Interviewer: A phenylalanine lies exposed on the target's largely helical binding site, with charged side chains nearby. The target is a rubrerythrin diiron-binding domain-containing protein from Eubacteriales, or possibly one domain of it, and the starting design is an 89-residue minibinder.

Target sequence: METSVPQKLEVYINAELEKAALYRELAKIAPSETARKILLEFANDGQFHLDEFKRIYRSMTGNSYNPEVQPVYLTKPYQDILGKLVLDESGDFRKYEEQYLDTSQNSPLKNAYYRAKTDSNVHALRLLYLLSE

Starting design: MSDDDDRDEDAEAMREDLAEFIELLKKILKSPNPPKDAEPLKFLEQFLKDQYEAVELEAEELDVDLSEELEIIEDALKEVKKKKKKLKK

Folding the sequences together gives this model.
């Protein structure tokens, strides 16, 4: 039995919420103001993605999905965490691209997947740029 | 009929997003302090291959010609492969 679209949206909302929280914590220890602003931008993008997914979830199910953010503790060096995030954002691109292609044209869900996949691509490259400075 | 000119608004937006993405990639590849080991370049190689496939599928989805965008990605992939080869020396 395939995972339903609402079940997928719950997974994506949780993932984007956790990622946004992680970017906010990383921004607090960023080594430059430029890096701090970029990481906060990525947190805001994640918040936008999860808010769009929540809106669609409510439209589809009639119910709200509002998970609580879990505390984030930075247990590894800053650069190690960025390196993992490069991989995580690249994986998110692949997941959202697959969903984008599987979703009917001219739908709010397809638009949400398009934005999430596009931002994930830019995030992966900008994180790599931060690591290369 | 007026909606069927040579430009598709969805394809145009996608081309603009791809162009911005490619410009960022070029900045990384032209950095005076490039990645010093093979892992970032290995990632970029696979990442660009994934992008090439995605653009092919999106072109089919929109029924539009994105060959110019594919050529740009292919050129970037060639550059990444070249840089990867230099690091293995």
């Amino acid at each position: 039995m395939e995972t339903s679209v609402p079940q997928k949206l719950e997974v994506y909302i949780n993932a984007e919420l956790e990622k946004a929280a992680l970017y906010r914590e990383l921004a607090k220890i960023a080594p430059s103001e430029t890096a701090r602003k970029i990481l906060l931008e990525f947190a805001n993008d994640g918040q936008f993605h999860l808010d769009e997914f929540k809106r669609i979830y409510r439209s589809m199910t009639g119910n709200s999905y509002n998970p609580e953010v879990q505390p984030v503790y930075l247990t590894k060096p800053y650069q190690d965490i960025l390196g993992k995030l490069v991989l995580d954002e690249s994986g998110d691109f692949r997941k959202y691209e697959e969903q984008y292609l599987d979703t009917s044209q001219n739908s709010p869900l397809k638009n949400a997947y398009y934005r999430a996949k596009t931002d994930s691509n830019v995030h992966a490259l900008r994180l790599l740029y931060l690591l290369s400075e | 009929m007026s909606d069927d000119d040579d430009r598709d608004e969805d394809a145009e937006a996608m081309r603009e997003d791809l162009a911005e993405f490619i410009e960022l990639l070029k900045k990384i590849l032209k950095s005076p302090n490039p990645p010093k080991d093979a892992e970032p370049l290995k990632f970029l190689e696979q990442f660009l291959k994934d992008q090439y496939e995605a653009v092919e599928l999106e072109a089919e989805e929109l029924d539009v010609d994105l060959s110019e965008e594919l050529e740009i990605i292919e050129d970037a992939l060639k550059e990444v492969k070249k840089k990867k080869k230099k690091l293995k020396k």

How do the two meet?

Designer: That phenylalanine is the target's Phe93. The binder's second helix runs across it, while the first lies over the target's Tyr114 and Leu125. Every residue we mention below position 80 is the binder's, and the rest are the target's. All structures and outcomes here are computed, and none is measured. Each trial is compared with the incumbent, the best design so far.

Interviewer: With serine in place of Pro35, in a binder loop, is the target bound more tightly?

Designer: No, far less tightly, the prediction says. Proline only grazes the target's Ser132, and serine makes no lasting contact. The binder shifts, taking Phe43 off Ser90 and Ala54 off Glu97. Proline's rigidity may help hold the helices in position.

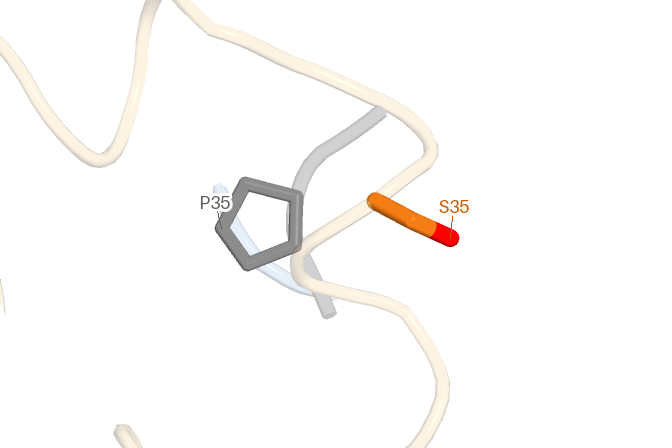
Serine in place of Pro35, with the old binder laid onto the new pose; old side chains are gray, new ones orange and target residues blue, though none is close enough to draw here. Throughout, dashed lines are the polar contacts of just the one model drawn; the discussion ignores those that don't recur across predictions.

Interviewer: How would binding shift with glutamine in place of Phe21, methionine in place of Leu25 and tyrosine in place of Gln51?

Designer: It would likely weaken. In the first helix, Gln21 hydrogen-bonds to the target's Asn121 and packs on Val122 and Leu125, but an aromatic ring is gone. Met25, like leucine, only brushes Leu125. In the second helix, Tyr51 loses glutamine's hydrogen bond to Asn121 and most of its contact with Phe93. Either loss could matter.

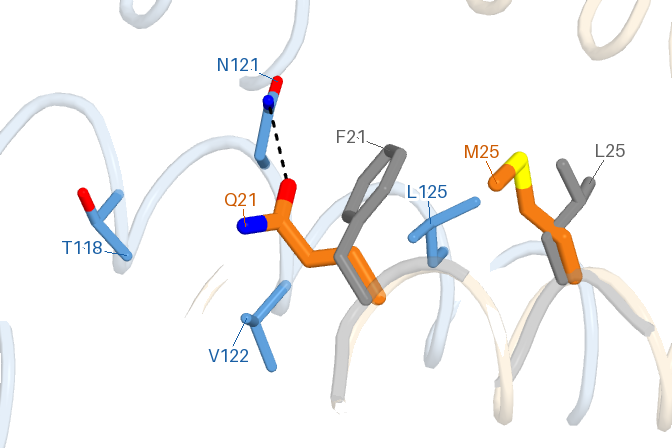
Glutamine in place of Phe21 and methionine in place of Leu25, with target Thr118, Asn121, Val122 and Leu125.

Interviewer: Does arginine in place of Leu44 leave binding intact?

Designer: No, predicted binding is badly impaired. This second-helix leucine rests on the target's Leu128. Arginine instead hydrogen-bonds to Ser132, and the binder moves, pulling Phe43 away from Val86 and Ser90. A charged group seems a poor replacement for that hydrophobic contact.

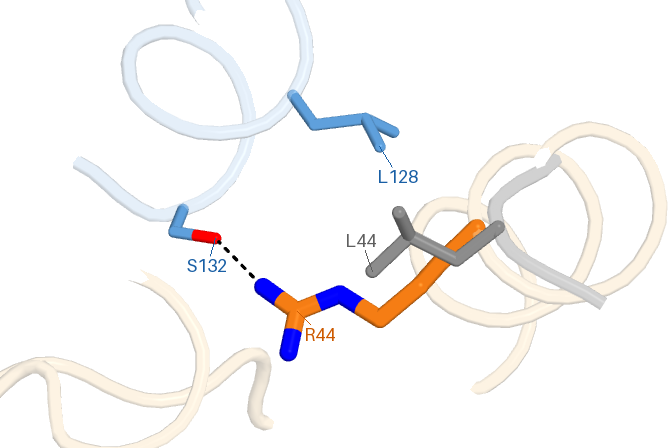
Arginine in place of Leu44, with the old binder laid onto the new pose, beside target Leu128 and Ser132.

Interviewer: Does phenylalanine in place of Leu25, with asparagine in place of Leu44, bind more tightly than the incumbent?

Designer: No, much less tightly in the model. Phe25 makes fuller contact with the target's Leu125, but the short, polar Asn44 hardly reaches Leu128. Given the arginine result, I suspect position 44, though this pair cannot prove it.

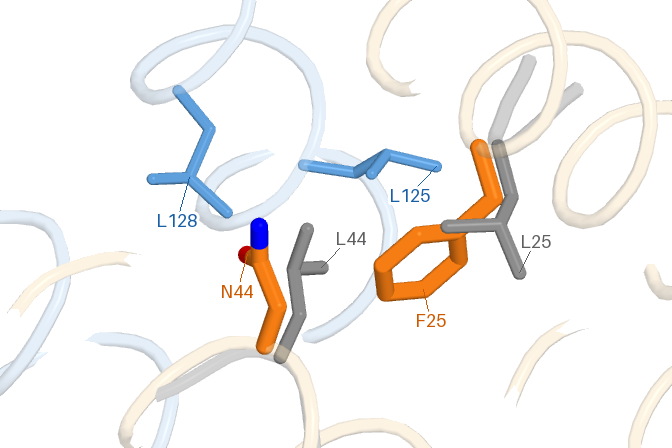
Asparagine in place of Leu44 and phenylalanine in place of Leu25, with target Leu125 and Leu128.

Interviewer: What happens to binding with phenylalanine in place of Pro34?

Designer: It would probably strengthen. This loop proline has no consistent contact with the target, and phenylalanine just reaches Ser132. So faint a touch hardly explains the gain. The variant becomes the incumbent.

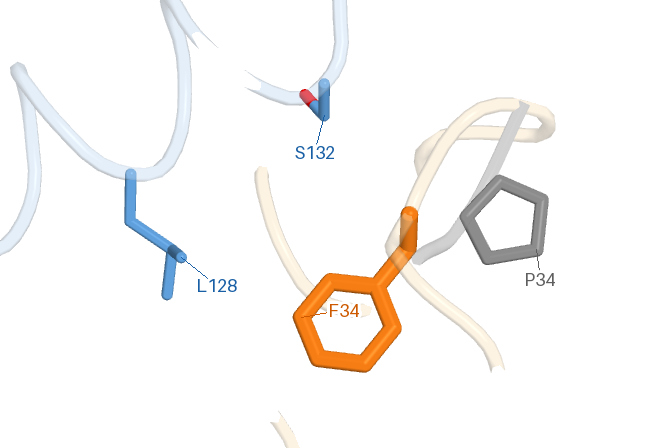
Phenylalanine in place of Pro34, with target Leu128 and Ser132.

Interviewer: Is binding left intact by asparagine in place of Gln51, valine in place of Ala54 and histidine in place of Glu61?

Designer: Yes, and it is predicted to improve. All three sit in the second helix. Asn51 keeps the contact with the target's Phe93 and the hydrogen bond to Asn121, while Val54 brings more hydrophobic bulk to Phe93 and Glu97. Glu61 has a hydrogen bond to Gln105 and a salt bridge with Lys110; histidine instead lies against Tyr100 and Leu101 and hydrogen-bonds to Lys110. Phe34 also settles onto Leu128. Better packing is a plausible cause, but no substitution can be singled out. All three carry forward.

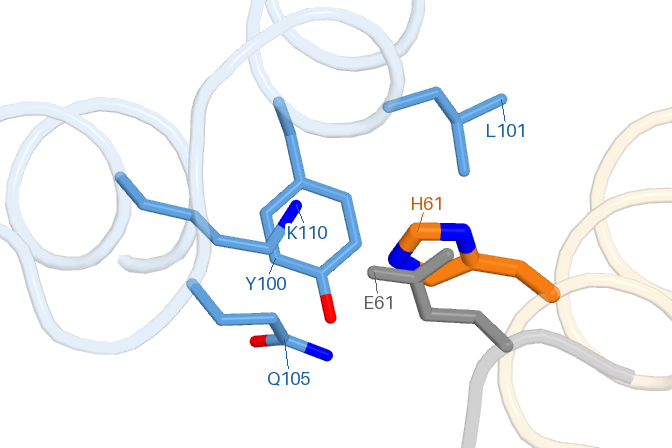
Histidine in place of Glu61, with target Tyr100, Leu101, Gln105 and Lys110.

Interviewer: Does glutamine in place of Glu58 give a tighter complex?

Designer: No, a far looser one is predicted. This second-helix glutamate sits close to the like charge of the target's Glu97, but forms a salt bridge with Lys117. Glutamine hydrogen-bonds to Glu97 and gives up the bridge, and several first-helix contacts go too. The attraction to Lys117 apparently outweighs the repulsion.

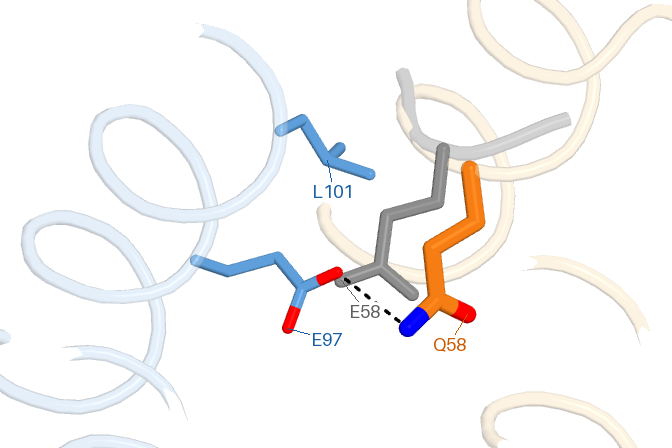
Glutamine in place of Glu58, with the old binder laid onto the new pose, beside target Glu97 and Leu101.

Interviewer: How would binding respond to glutamine in place of Asp3 and lysine in place of Glu58?

Designer: It would likely weaken sharply. Neither residue at position 3 has a lasting target contact here. Lys58 still rests on Glu97, but now puts a positive charge beside Lys117, which probably turns attraction into repulsion.

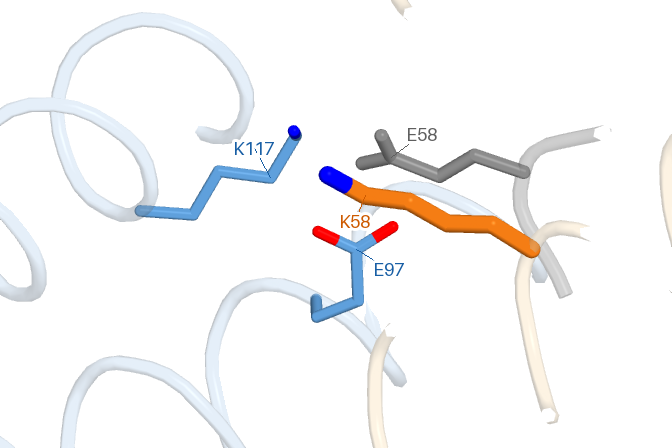
Lysine in place of Glu58, with target Glu97 and Lys117.

Interviewer: Does binding hold up with glutamate in place of Leu44, lysine in place of Val54 and arginine in place of Glu58?

Designer: No, it suffers heavily in the prediction. Glu44 still packs on the target's Leu128, but brings a charge to a hydrophobic spot. Lys54 stays on Phe93, leaves Glu97 and reaches Ser90 and Arg94. Arg58 forms a salt bridge with Glu97, and the one with Lys117 is lost. The blame cannot be divided, but the new bridge does not rescue the combination.

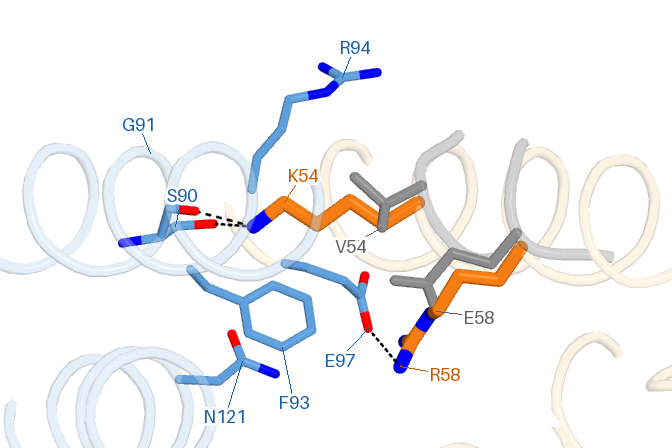
Lysine in place of Val54 and arginine in place of Glu58, with the old binder laid onto the new pose, beside target Ser90, Phe93, Arg94 and Glu97.

Interviewer: With glutamine in place of Asp10 and leucine in place of Phe43, is the target held more tightly?

Designer: Yes, more tightly, by prediction. In the first helix, Asp10 only skims the target's Gln105, whereas the longer glutamine hydrogen-bonds to Tyr100 and Gln105 and lies against Lys110. In the second, Leu43 covers Val86, Leu87 and Leu128 as phenylalanine does. Met1 and Ser2 gain backbone hydrogen bonds to Asn106, though Phe34 leaves Leu128. The new polar contacts may be the reason, but neither substitution is tested alone. Both join the incumbent.

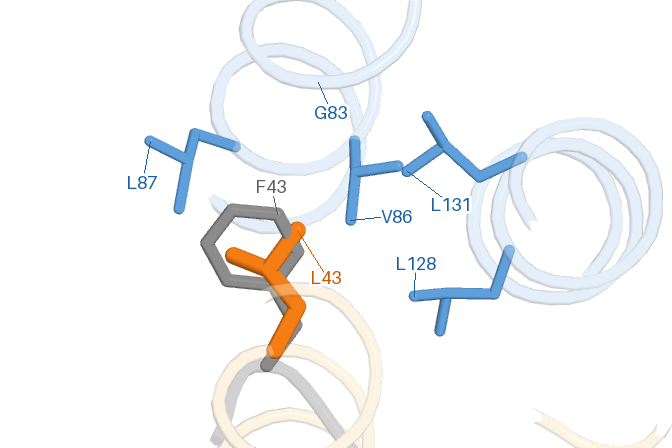
Leucine in place of Phe43, with target Gly83, Val86, Leu87, Leu128 and Leu131.

Interviewer: On this incumbent, how would binding shift with glutamine in place of Glu58?

Designer: It would probably fall a long way. Again a hydrogen bond to the target's Glu97 replaces the salt bridge with Lys117, and now Met1 and Ser2 let go of Asn106. The same result on a second background strengthens the case for a negative charge here.

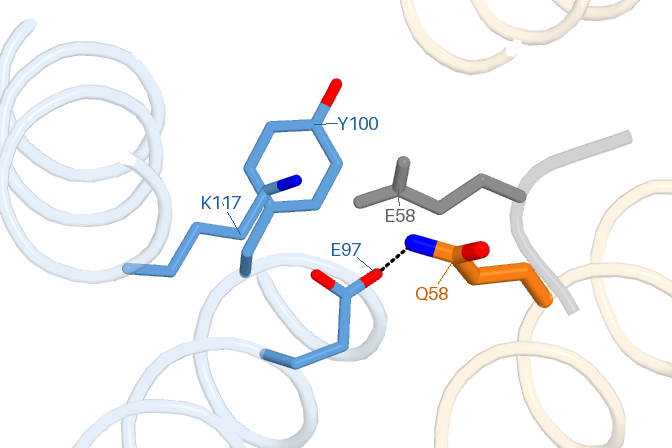
Glutamine in place of Glu58, with target Glu97, Tyr100 and Lys117.

Interviewer: Is binding preserved with threonine in place of Ser2, glutamate in place of Ala38 and glutamine in place of Glu58?

Designer: No, the model has it severely impaired. Thr2 lacks serine's backbone hydrogen bond to the target's Asn106, and position 38 stays out of steady contact either way. Gln58 again forfeits the Lys117 bridge, and that substitution alone is enough for a drop of this kind.

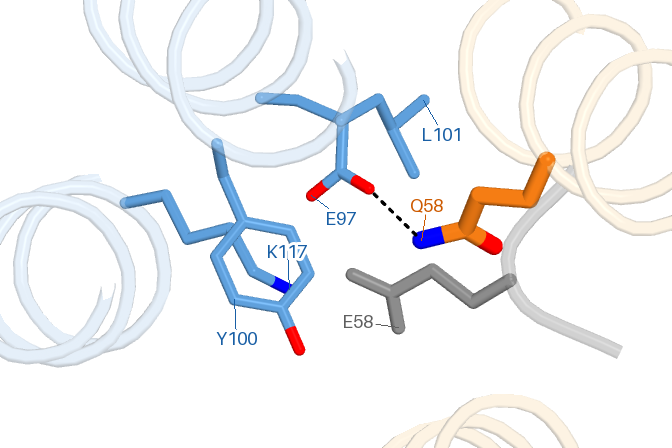
Glutamine in place of Glu58, with target Glu97, Tyr100, Leu101 and Lys117.

Interviewer: Is binding tighter with glutamate in place of Asp8, glutamate in place of Met14 and asparagine in place of Pro40?

Designer: No, it is predicted to be less tight. Position 8 has no regular target contact before or after. In the first helix, Met14's backbone hydrogen-bonds to the target's Tyr114, while Glu14 merely brushes Tyr100, Tyr114 and Lys117. Asn40, like proline, only skirts Leu128. The lost hydrogen bond is one candidate, though Met1 and Ser2 also leave Asn106.

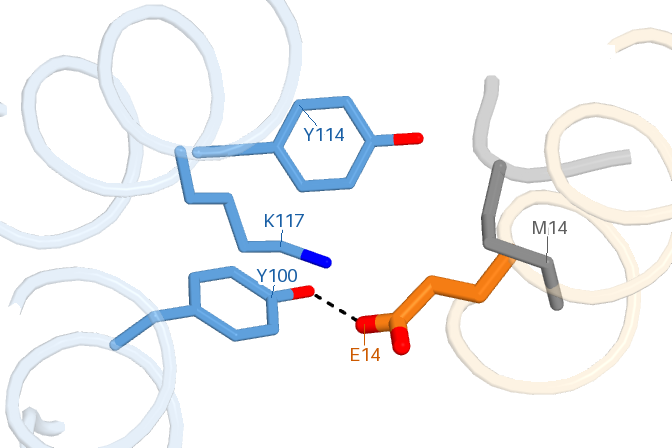
Glutamate in place of Met14, with target Tyr100, Tyr114 and Lys117.

Interviewer: What would histidine in place of Phe21 do to binding?

Designer: It would likely weaken it greatly. Histidine keeps the packing on the target's Asn121 and Leu125 and even adds a hydrogen bond to Asn121. The earlier variant with glutamine here gains such a bond too, and also falls behind. I infer that a nonpolar ring beside Leu125 is worth more than that hydrogen bond.

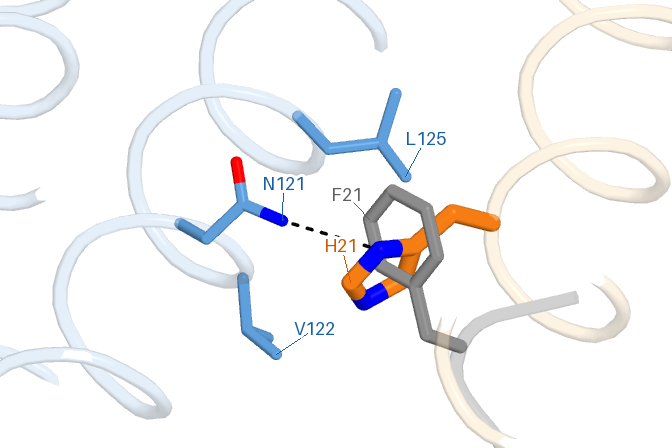
Histidine in place of Phe21, with target Asn121, Val122 and Leu125.

Interviewer: Does alanine in place of Asn33 leave binding intact?

Designer: Yes, predicted binding is essentially untouched. This loop asparagine grazes the target's Ser132, and alanine rests on Tyr129 instead. The position seems tolerant of the exchange, and the incumbent stays.

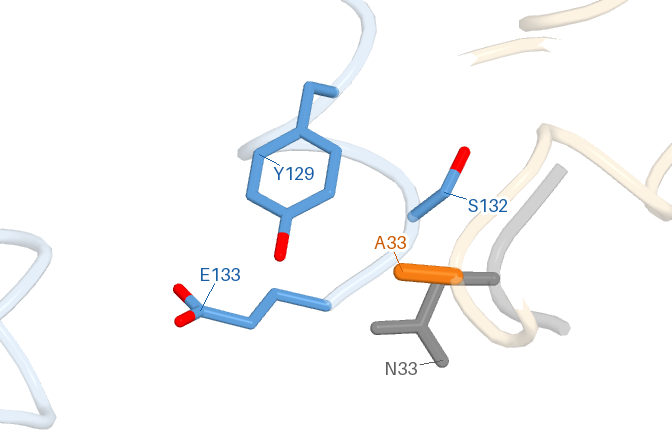
Alanine in place of Asn33, with target Tyr129, Ser132 and Glu133.

Interviewer: Does the binder grip more tightly with alanine in place of Glu20, lysine in place of Glu23 and tyrosine in place of Glu53?

Designer: No, less tightly in the prediction. Positions 20 and 23 make no lasting target contact in either form. Glu53, in the second helix, has a salt bridge with the target's Arg94; tyrosine lies against that arginine and hydrogen-bonds to Glu98. Losing the charge pair may be the cost, although the other two substitutions also make the binder less negative.

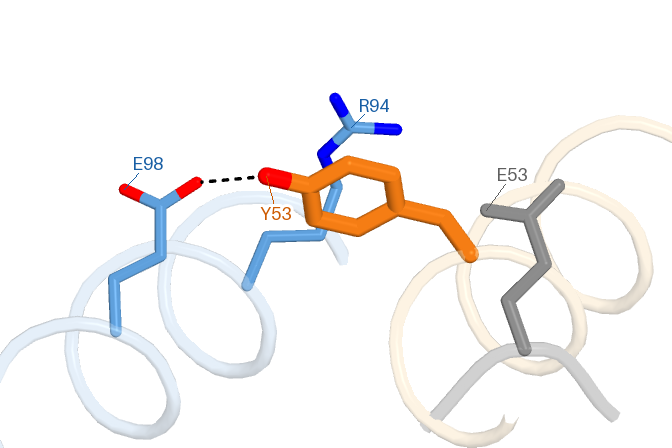
Tyrosine in place of Glu53, with target Arg94 and Glu98.

Interviewer: How would binding change with methionine in place of Asp6, leucine in place of Arg7 and phenylalanine in place of Leu57?

Designer: It would probably weaken. Early in the first helix, Asp6 hydrogen-bonds to the backbone of the target's Asn106. Methionine keeps the packing but loses that bond. Position 7 still only brushes Gln105, and position 57 still sits on Leu101. This polar target loop may prefer a polar partner, though the trial does not isolate that.

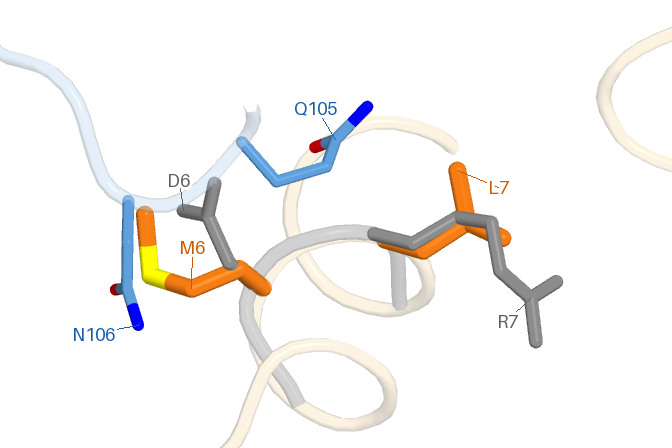
Methionine in place of Asp6 and leucine in place of Arg7, with target Gln105 and Asn106.

Interviewer: Is binding unharmed by isoleucine in place of Leu62?

Designer: No, it is predicted to suffer. Both side chains, in the second helix, make only glancing contact with the target's Tyr100, so local contacts offer no explanation. Met1 and Ser2 lose Asn106, but that happens with many unrelated substitutions and need not be the cause.

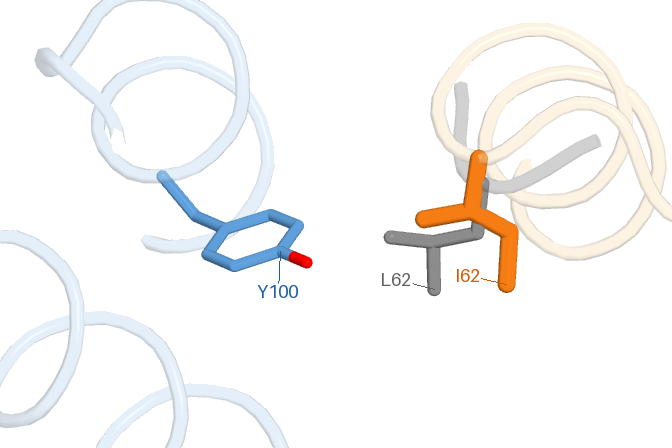
Isoleucine in place of Leu62, with target Tyr100.

Interviewer: Does lysine in place of Ser31, with tyrosine in place of Glu53, bind more tightly than the incumbent?

Designer: No, the computed binding is weaker. The loop serine hardly meets the target's Tyr129, while lysine packs on Tyr129 and Ser132. Tyr53 again trades the Arg94 salt bridge for packing and a hydrogen bond to Glu98. Both variants carrying it do worse, which points toward position 53 without settling the matter.

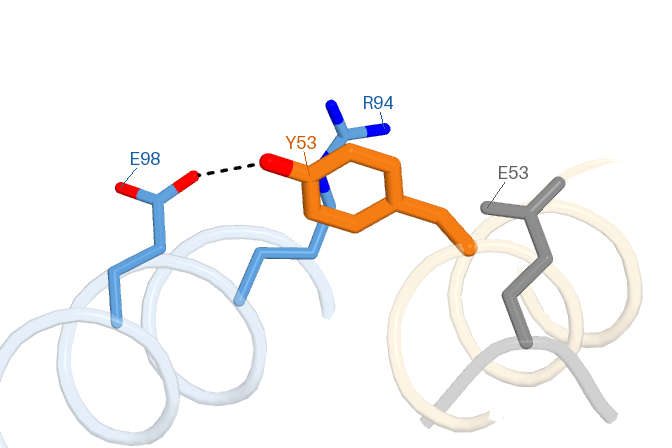
Tyrosine in place of Glu53, beside target Arg94 and Glu98.

Interviewer: Which design comes out best overall?

Designer: The one with glutamine in place of Asp10, phenylalanine in place of Pro34, leucine in place of Phe43, asparagine in place of Gln51, valine in place of Ala54 and histidine in place of Glu61. It is predicted to bind far better than the starting design, with a confidently modelled interface.

Final design: MSDDDDRDEQAEAMREDLAEFIELLKKILKSPNFPKDAEPLKLLEQFLKDNYEVVELEAEHLDVDLSEELEIIEDALKEVKKKKKKLKK

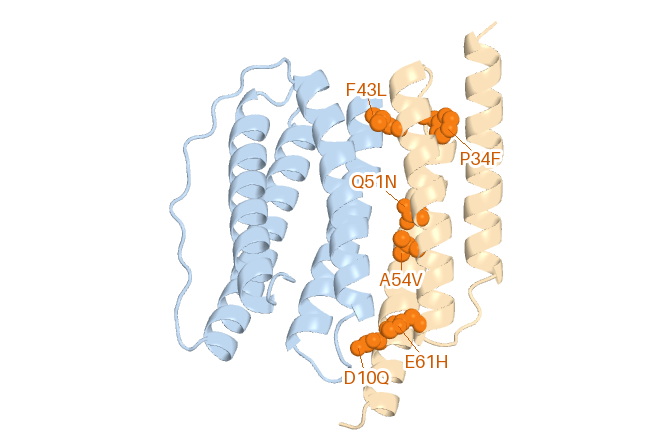
The whole final complex, with the target pale blue, the binder pale orange and side chains that differ from the start as orange spheres.

Interviewer: What does this target want from a binder?

Designer: The predictions favor nonpolar side chains over its hydrophobic patch: Phe21, Leu24, Leu25 and Ile28 around the target's Leu125, and Leu43, Leu44 and Phe47 around Leu128. Further along, the best design sets Asn51 and Val54 against Phe93, and Leu57 and His61 against Leu101.

They also favor acidic partners for the target's basic residues. Glu58 with Lys117 has the firmest support, while Asp17 pairs with Arg115, and Asp50 and Glu53 with Arg94. Polar Asp6 and Gln10 meet the region from Tyr100 to Asn106. In the binder's loop, proline is preferred at 35 and phenylalanine at 34.

The predictions argue against polar or charged residues at 21 and 44, a neutral or positive residue at 58, isoleucine at 62 and, less certainly, tyrosine at 53. On this surface, a new hydrogen bond does not appear to repay the loss of hydrophobic cover or an existing salt bridge.